# Reading the interface between a minibinder and a DUF3006 protein

The surface this binder covers has three parts: a charged patch on the target's strands and nearby loops, a helix with a face of leucines and alanines, and a tail that ends in hydrophobic residues. The target is a DUF3006 domain-containing protein from Gemmatimonadota, and the binder is a helical minibinder of 94 residues.

Target sequence: MSEAERIWVVDRVEGGIAVLVADDDEETLDVPLGVLPPGSREGSVLRVGESAGEPLWASAVLDEEFRLERLRLAEAALDDLRKRDPGGDIVL

Starting binder: GLREALEQFAFLFKHIASQAPVPASVTALARRFKALVRRAGREGATDEEFDEIGRVLERTVEGVMPFIDDRLHKVIMRYVARFLRRALRELRAQ

Co-folded model of the target and the binder:
Amino acid sequence: MSEAERIWVVDRVEGGIAVLVADDDEETLDVPLGVLPPGSREGSVLRVGESAGEPLWASAVLDEEFRLERLRLAEAALDDLRKRDPGGDIVL
Amino acid sequence: GLREALEQFAFLFKHIASQAPVPASVTALARRFKALVRRAGREGATDEEFDEIGRVLERTVEGVMPFIDDRLHKVIMRYVARFLRRALRELRAQ
């Protein structure tokens, strides 16, 4: 039986607690920063093994290549939106 | 910096709202967030005021996220939110 990995993003860190957001479905978990790999910080991307739907935090590994890919995709998408001037009636 | 981050947020929010029926209450949160950030940038803010700005940002992001259909746009919104948080921390530290 294969155990799936999930990608989690450290969305923010508050008072030593990391708020993790799952890349696939936006599930949110609060995890003490100290159980995550050294160097984990806001914006970090983690690969985390699962067993029976439960994250195995000891298996968490930083994935810098995935983080950079996601950053590049976000920046490119923002540039594309700016070129297209989406318009709309919303005044912010 | 903060001005750039706020412009990206406003642009992205307007795009999402043009594509989906974002509730008026969520749009009101976005407007409040923008106003608070602009005031903090002009006049500074207390620690309590920075805490409120952070709460309003998180409520706005939570409120709009269900109306974003495209997974890439969800990723971008989170990226912009993180960029805003970093810029606000830098302003607060000045």

The binder's fourth helix spans two of these regions. Its R78, R82, R85 and R89 meet the acidic patch formed by target D11, E26 and E42, while I76, Y79 and V80 lie against the target helix around L78. The first helix also touches that helix and, together with the second, holds the target's tail, I90 to L92.

Every structure and binding effect here is a computational prediction, not a measurement. Each candidate is made from and compared with the current lead, the best design so far. Residues belong to the binder unless identified as the target's.

## 1. L72->F and R78->M

Do L72->F and R78->M improve binding to the target?

Result: No, predicted binding is far worse, and the starting design remains the lead.

On the fourth helix, F72 rests against target L73 and A77, where leucine made little contact. M78 still touches target V21 but cannot form arginine's salt bridges to target D11 and E26. The missing charge is a likely cause, though the two substitutions are not tested separately.

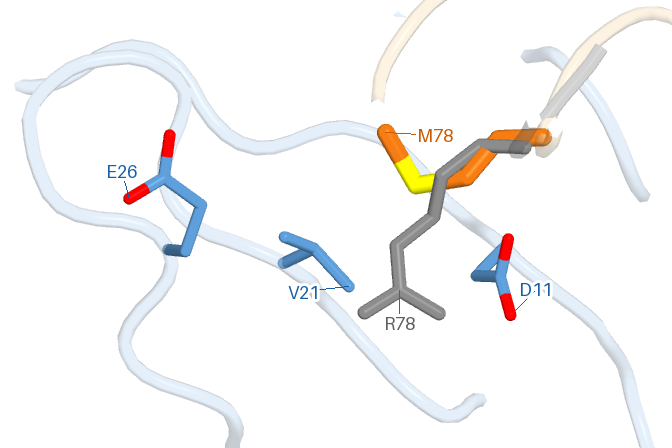
R78->M beside target D11, V21 and E26, with the old side chain in gray, the new one in orange and target residues in blue. Here and below, any dashes link polar atoms that lie close in one sampled model; the description keeps to bonds found in a majority of the models.

## 2. K14->R and R82->Y

Will the target be bound less tightly after K14->R and R82->Y?

Result: Yes, it is predicted to be bound less tightly, so neither is kept.

R14, on the first helix, makes fuller contact with the target's tail than lysine does. Y82 stays against target E42 and G43 but gives up the salt bridge to target D11, and Y79 loses its hydrogen bond to target E75. These polar losses may outweigh the added packing.

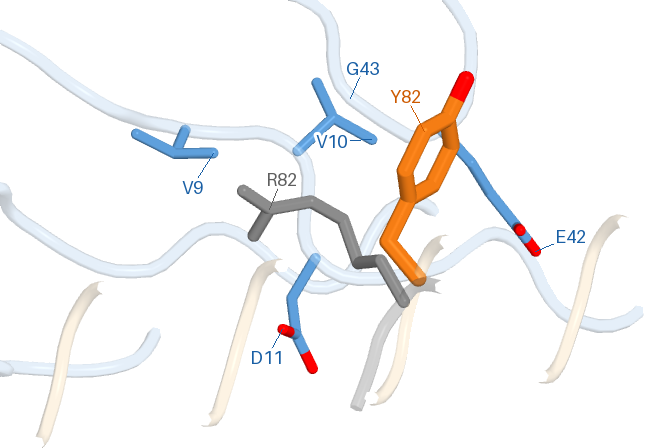
R82->Y with target D11, E42 and G43.

## 3. S18->G and E58->R

Does the variant with S18->G and E58->R still hold onto the target as well as before?

Result: No, it is predicted to hold on far less well, and is set aside.

In the lead, S18 grazes target P86 and G87, and E58 on the third helix pairs with target R12. The variant cannot be placed reliably on the target, so its contacts are unknown. Glycine may loosen the first helix, and R58 may repel target R12.

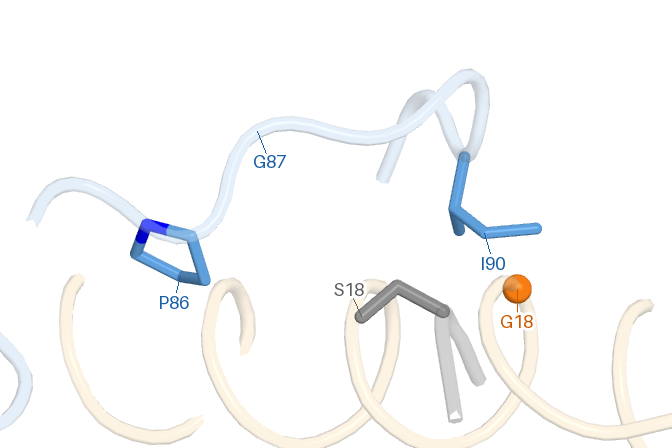
S18->G laid onto the lead's pose, near target P86, G87 and I90.

## 4. K14->Y and R78->N

What consequence do K14->Y and R78->N have for binding?

Result: Predicted binding becomes much weaker, and the lead stands.

Again, no dependable binding arrangement emerges. K14 only brushes the target's tail in the lead, whereas R78 bridges target D11 and E26. A short, neutral asparagine is probably a poor replacement between these acids, although the tyrosine could also contribute.

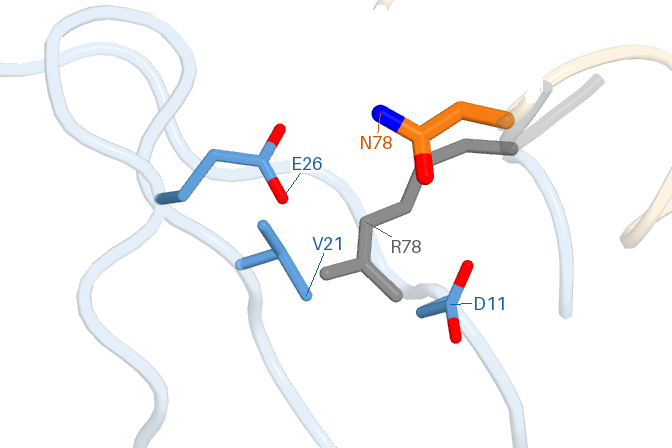
R78->N superimposed on the lead's pose, with target D11, V21 and E26.

## 5. L84->F and R86->E

Do L84->F and R86->E strengthen binding?

Result: No, they make computed binding far worse, and both are dropped.

Neither fourth-helix position touches the target consistently, before or after. Yet the binder shifts, and R85 no longer lies against target R12. Direct contacts do not explain the loss; phenylalanine might disturb the binder's own packing, or glutamate might lessen its attraction to the acidic patch.

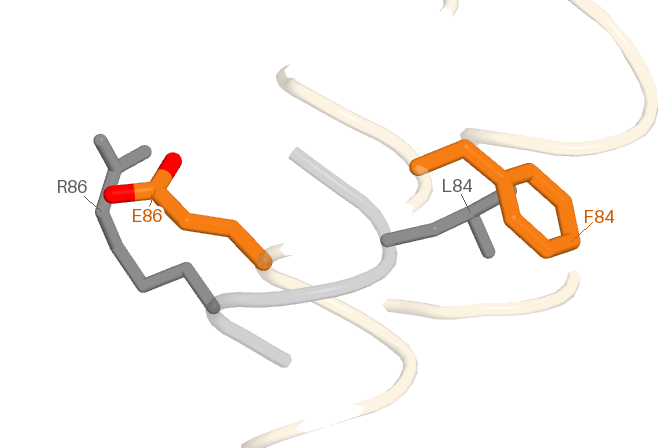
L84->F and R86->E, with no target residue close enough to be drawn.

## 6. K14->E and F83->R

Will the target be held less tightly after K14->E and F83->R?

Result: No, more tightly, according to the prediction. This candidate becomes the current lead.

Where K14 hardly reaches the tail, E14 lies against target V91 and L92 and hydrogen-bonds to the latter's backbone. On the fourth helix, R83 forms a salt bridge with target E75, replacing a phenylalanine with no lasting target contact. Both sites gain interactions, so this comparison cannot assign the credit.

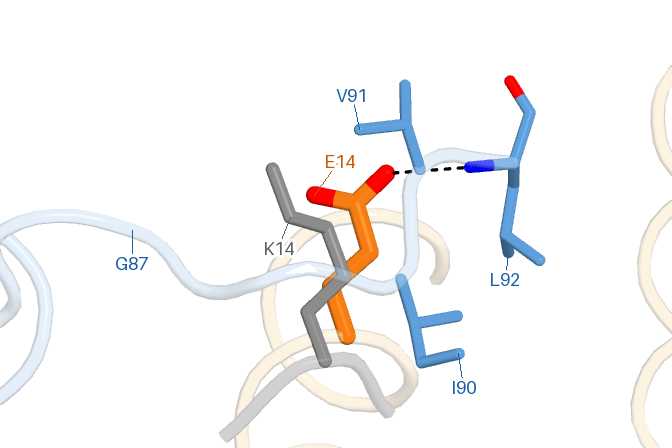
K14->E with target G87, I90, V91 and L92.

## 7. V75->W and R82->N

Does the binder hold on as well as before with V75->W and R82->N?

Result: No, its predicted hold is far weaker, and the lead is unchanged.

W75 leans on target R70, which valine only skims. N82, however, scarcely reaches target D11, E42 and G43, and the salt bridge to target D11 is gone. As in candidate 2, added contact elsewhere accompanies the loss of R82 and a poorer result, which suggests that this arginine matters.

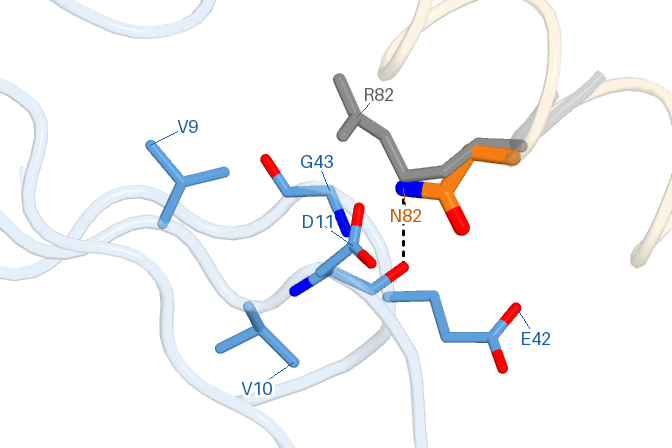
R82->N with target V10, D11, E42 and G43.

## 8. I76->A

What does I76->A do to binding?

Result: Predicted binding becomes stronger, and A76 joins the lead.

Isoleucine sits against A74, A77 and L78 on the target helix; alanine keeps target A74 and L78. Around it, L12 gains contact with target L78 and L81 as F11 loses it, and Y79 regains target L78. The smaller side chain probably lets the helices settle together better, and alanine also favors helix formation.

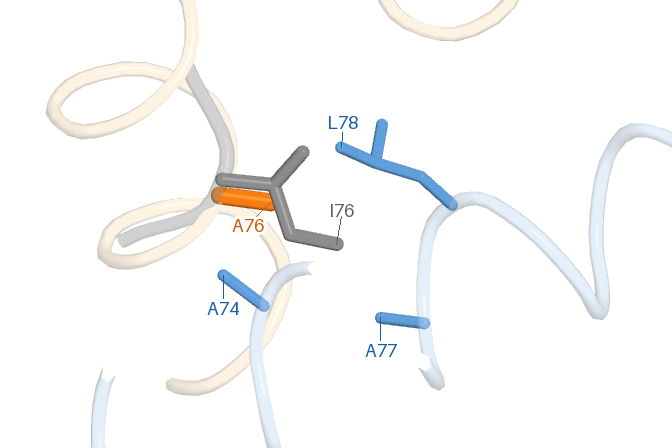
I76->A facing target A74, A77 and L78.

## 9. Q8->D and E14->K

Do Q8->D and E14->K improve binding to the target?

Result: No, the pair is predicted to be roughly neutral, and is not carried forward.

On the first helix, D8 trades glutamine's hydrogen bond to target E75 for a salt bridge to target R82. K14 touches target P86 and L92 without the backbone hydrogen bond, and R83 loses its bridge to target E75. These changes may cancel, or each may matter little.

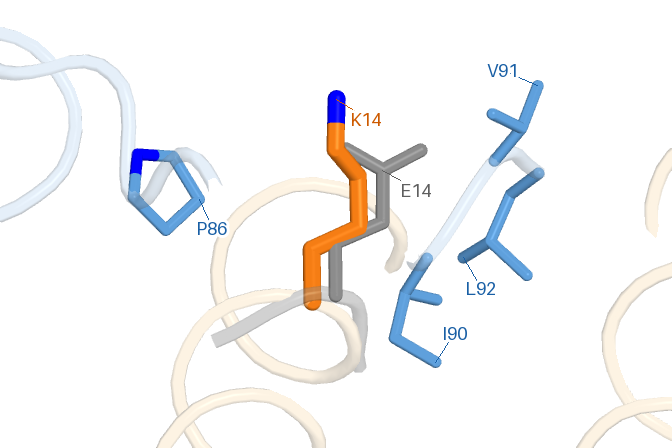
E14->K with target P86, I90, V91 and L92.

## 10. R31->E and K34->R

Will the target be bound less tightly after R31->E and K34->R?

Result: No, about equally tightly in the model. The lead stays.

In the lead, both second-helix residues touch target L92 and hydrogen-bond to the tail's backbone. E31 loses steady contact, R34 only grazes target I90, and F13 and E14 also shed tail contacts. That so little follows suggests these particular interactions contribute modestly.

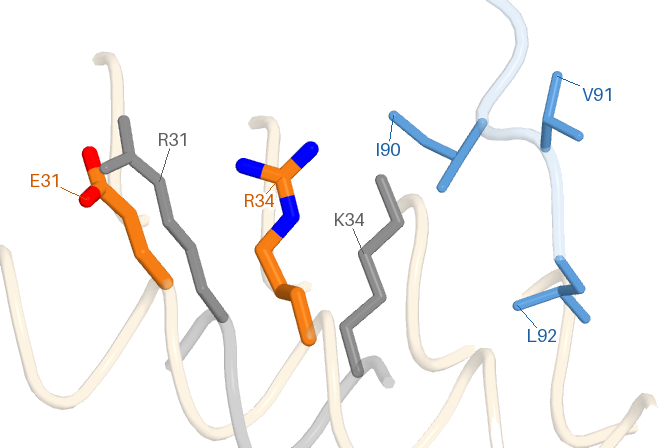
R31->E and K34->R near target I90, V91 and L92.

## 11. E14->K

Does the variant with E14->K alone still hold onto the target as well as before?

Result: Yes, it is expected to hold on about as well. The lead keeps E14.

Lysine gives up the hydrogen bond to target L92, stays against target V91 and pairs with target D85. Either charge seems acceptable beside this loop. Since undoing K14->E makes little difference, F83->R is the likelier source of the gain in candidate 6, although the lead has since acquired A76.

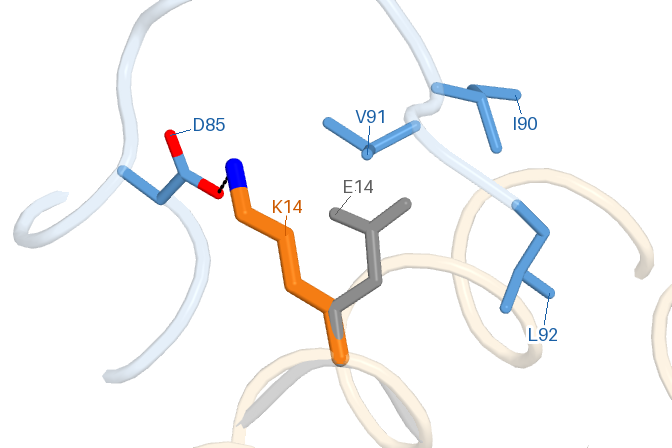
E14->K with target D85, I90, V91 and L92.

## 12. A10->L, E58->R, R78->H and Y79->E

What consequence do A10->L, E58->R, R78->H and Y79->E have for binding?

Result: Computed binding becomes far weaker, and none is kept.

L10 touches target L92 instead of target I90. R58 replaces a salt bridge to target R12 with a like-charge encounter. H78 hydrogen-bonds to target E26 but loses target D11 and V21, while E79 loses tyrosine's contacts with target E75 and L78 and brings a charge to a largely hydrophobic face. Several of these changes could be harmful, and their shares cannot be separated.

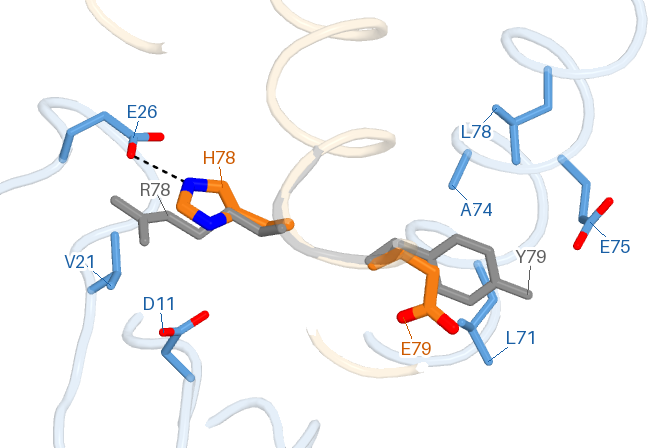
R78->H and Y79->E with target D11, V21, E26, L71, A74, E75 and L78.

## 13. R85->E

Does R85->E improve binding to the target?

Result: No, it makes predicted binding far worse, so R85 stays.

Arginine engages target D11 through both a salt bridge and a backbone hydrogen bond, and lies along target R12 despite their shared charge. Glutamate loses these interactions and sits near the negative target E42. With only one substitution, the effect belongs to this position, most likely because attraction to the acidic patch turns into repulsion.

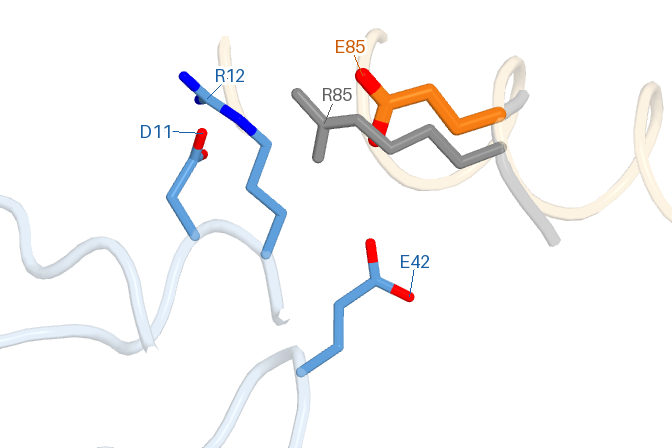
R85->E among target D11, R12 and E42.

## 14. F11->Y, L12->V, F13->R and R31->Q

Will the binder's grip loosen after F11->Y, L12->V, F13->R and R31->Q?

Result: Yes, modelled binding is less tight, and the lead is retained.

Y11 keeps target R82 and adds target I90, but the shorter V12 loses target L78. Neither R13 nor Q31 maintains its predecessor's contact with target L92. Position 31 changes without evident harm in candidate 10, so thinner hydrophobic packing along the first helix is the more plausible explanation.

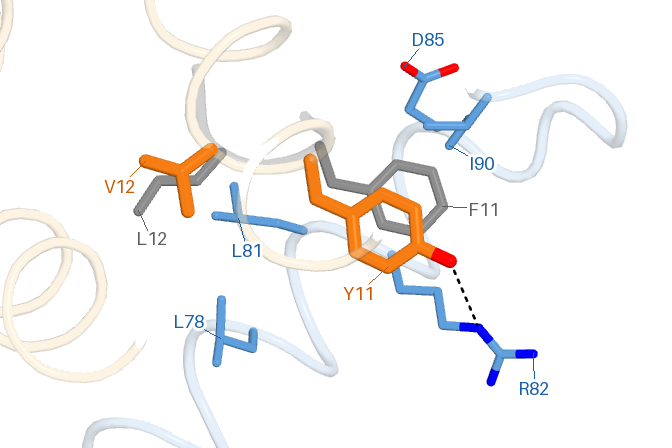
F11->Y and L12->V with target L78, L81, R82 and I90.

## 15. E7->T, Q8->D, R71->Y and L72->A

Does the variant with E7->T, Q8->D, R71->Y and L72->A hold on as well as before?

Result: Yes, and it is predicted to hold on even better. All four enter the current lead.

R71 pairs with target D23 but sits near the positive target R70. Y71 hydrogen-bonds to both and rests against target L73, which A72 still touches. D8 forms a salt bridge to target R82, while T7 largely withdraws from target I90. Relief of repulsion at position 71 may help, but no substitution is isolated. R83 again loses its bridge to target E75, so that pairing appears dispensable.

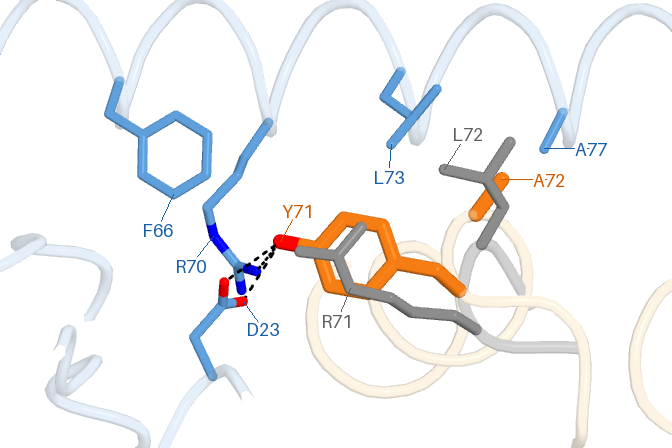
R71->Y and L72->A with target D23, F66, R70, L73 and A77.

## 16. R38->Y and R89->H

What effect do R38->Y and R89->H have on binding?

Result: Essentially none is predicted, and the lead remains as it is.

Position 38, on the second helix, has no regular target contact in either form. H89 loses the salt bridge to target E42, suggesting that this arginine near the end of the fourth helix matters less than those around target D11.

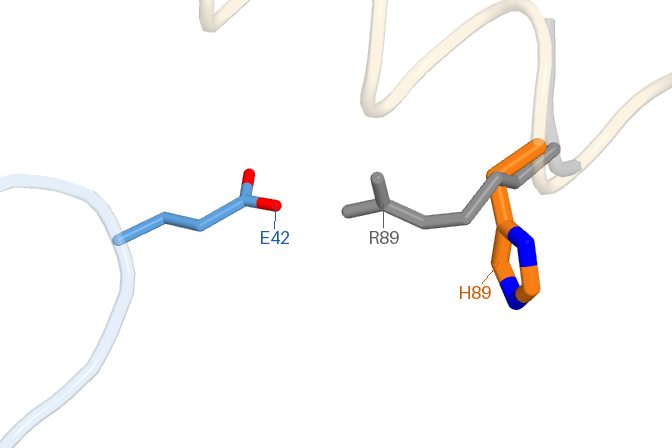
R89->H near target E42.

## 17. F11->L, E14->A, K34->M and D51->E

Do F11->L, E14->A, K34->M and D51->E improve binding?

Result: No, their computed effect is roughly neutral, and they are not adopted.

L11 keeps target R82 and exchanges target P86 for target L81, D85 and I90. A14 and M34 lose their predecessors' hydrogen bonds to the backbone of target L92, while R31 gains one. Position 51 stays out of the interface. The tail again seems to accept different sets of contacts.

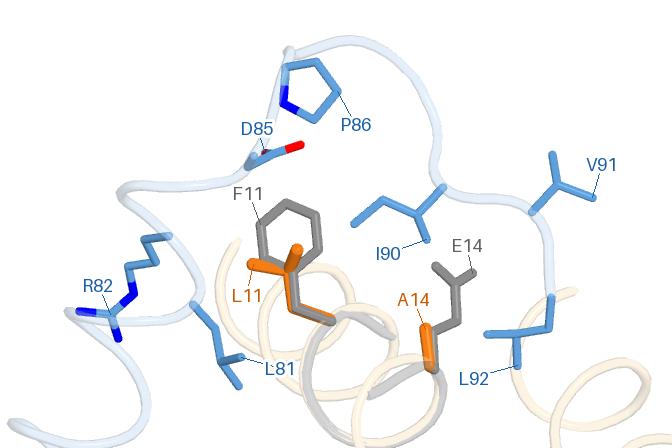
F11->L and E14->A with target L81, R82, D85, I90 and L92.

## 18. A20->S and V80->L

Will the target be bound less tightly after A20->S and V80->L?

Result: No, predicted binding is about equally tight, and the lead does not change.

Position 20 lies in a loop and makes no sustained target contact with either side chain. L80 meets target L78 just as valine does, so the extra bulk apparently adds little.

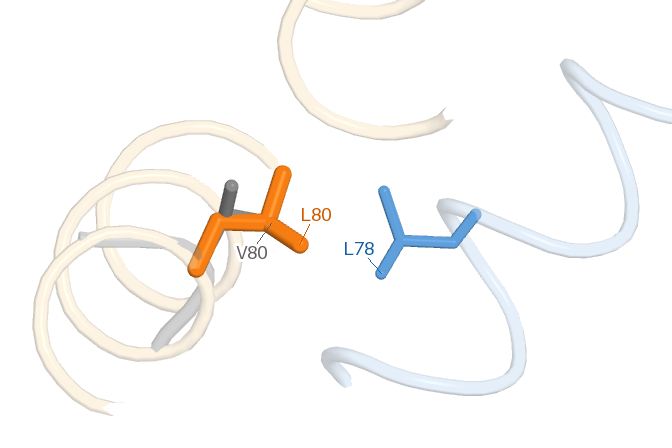
V80->L against target L78.

## The best design

Candidate 15 ranks highest, with far better predicted binding than the start and a confidently modelled interface. It carries E7->T, Q8->D, K14->E, R71->Y, L72->A, I76->A and F83->R.

Final binder: GLREALTDFAFLFEHIASQAPVPASVTALARRFKALVRRAGREGATDEEFDEIGRVLERTVEGVMPFIDDYAHKVAMRYVARRLRRALRELRAQ

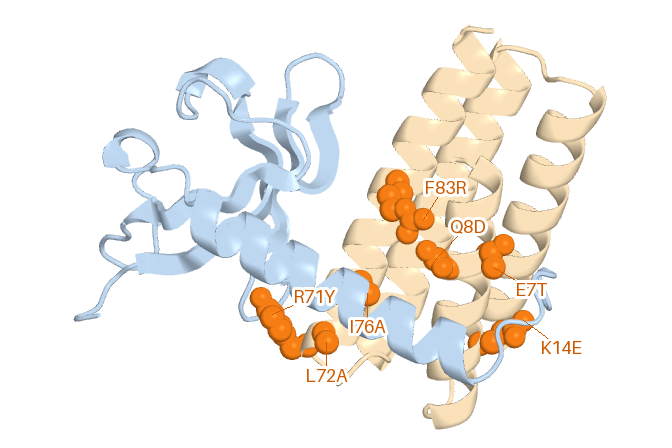
The whole final complex, with the target in pale blue, the binder in pale orange and side chains that differ from the start as orange spheres.

## What this target wants from a binder

The predictions favor long, positive side chains around target D11, supplied by R78, R82 and R85. The evidence is cleanest for R85, but every candidate replacing R78 or R82 also fares worse. E58 complements target R12, while R89 appears replaceable.

Along the target helix, they favor hydrophobic side chains of fitting size: alanine rather than isoleucine at 76, surrounded by L12, Y79 and valine or leucine at 80. Y71 and D8 suit the charged residues at either end, though their benefit is seen only as part of a group. Arginine seems preferable to phenylalanine at 83, for reasons the contacts leave unclear.

The target's tail is more forgiving, accepting varied side chains at binder positions 14, 31 and 34. The predictions argue against removing positive charge near target D11, placing arginine opposite target R12, or trimming the hydrophobic pair L12 and F13. They also counsel care with L84 and R86, whose joint replacement is costly even though neither steadily touches the target.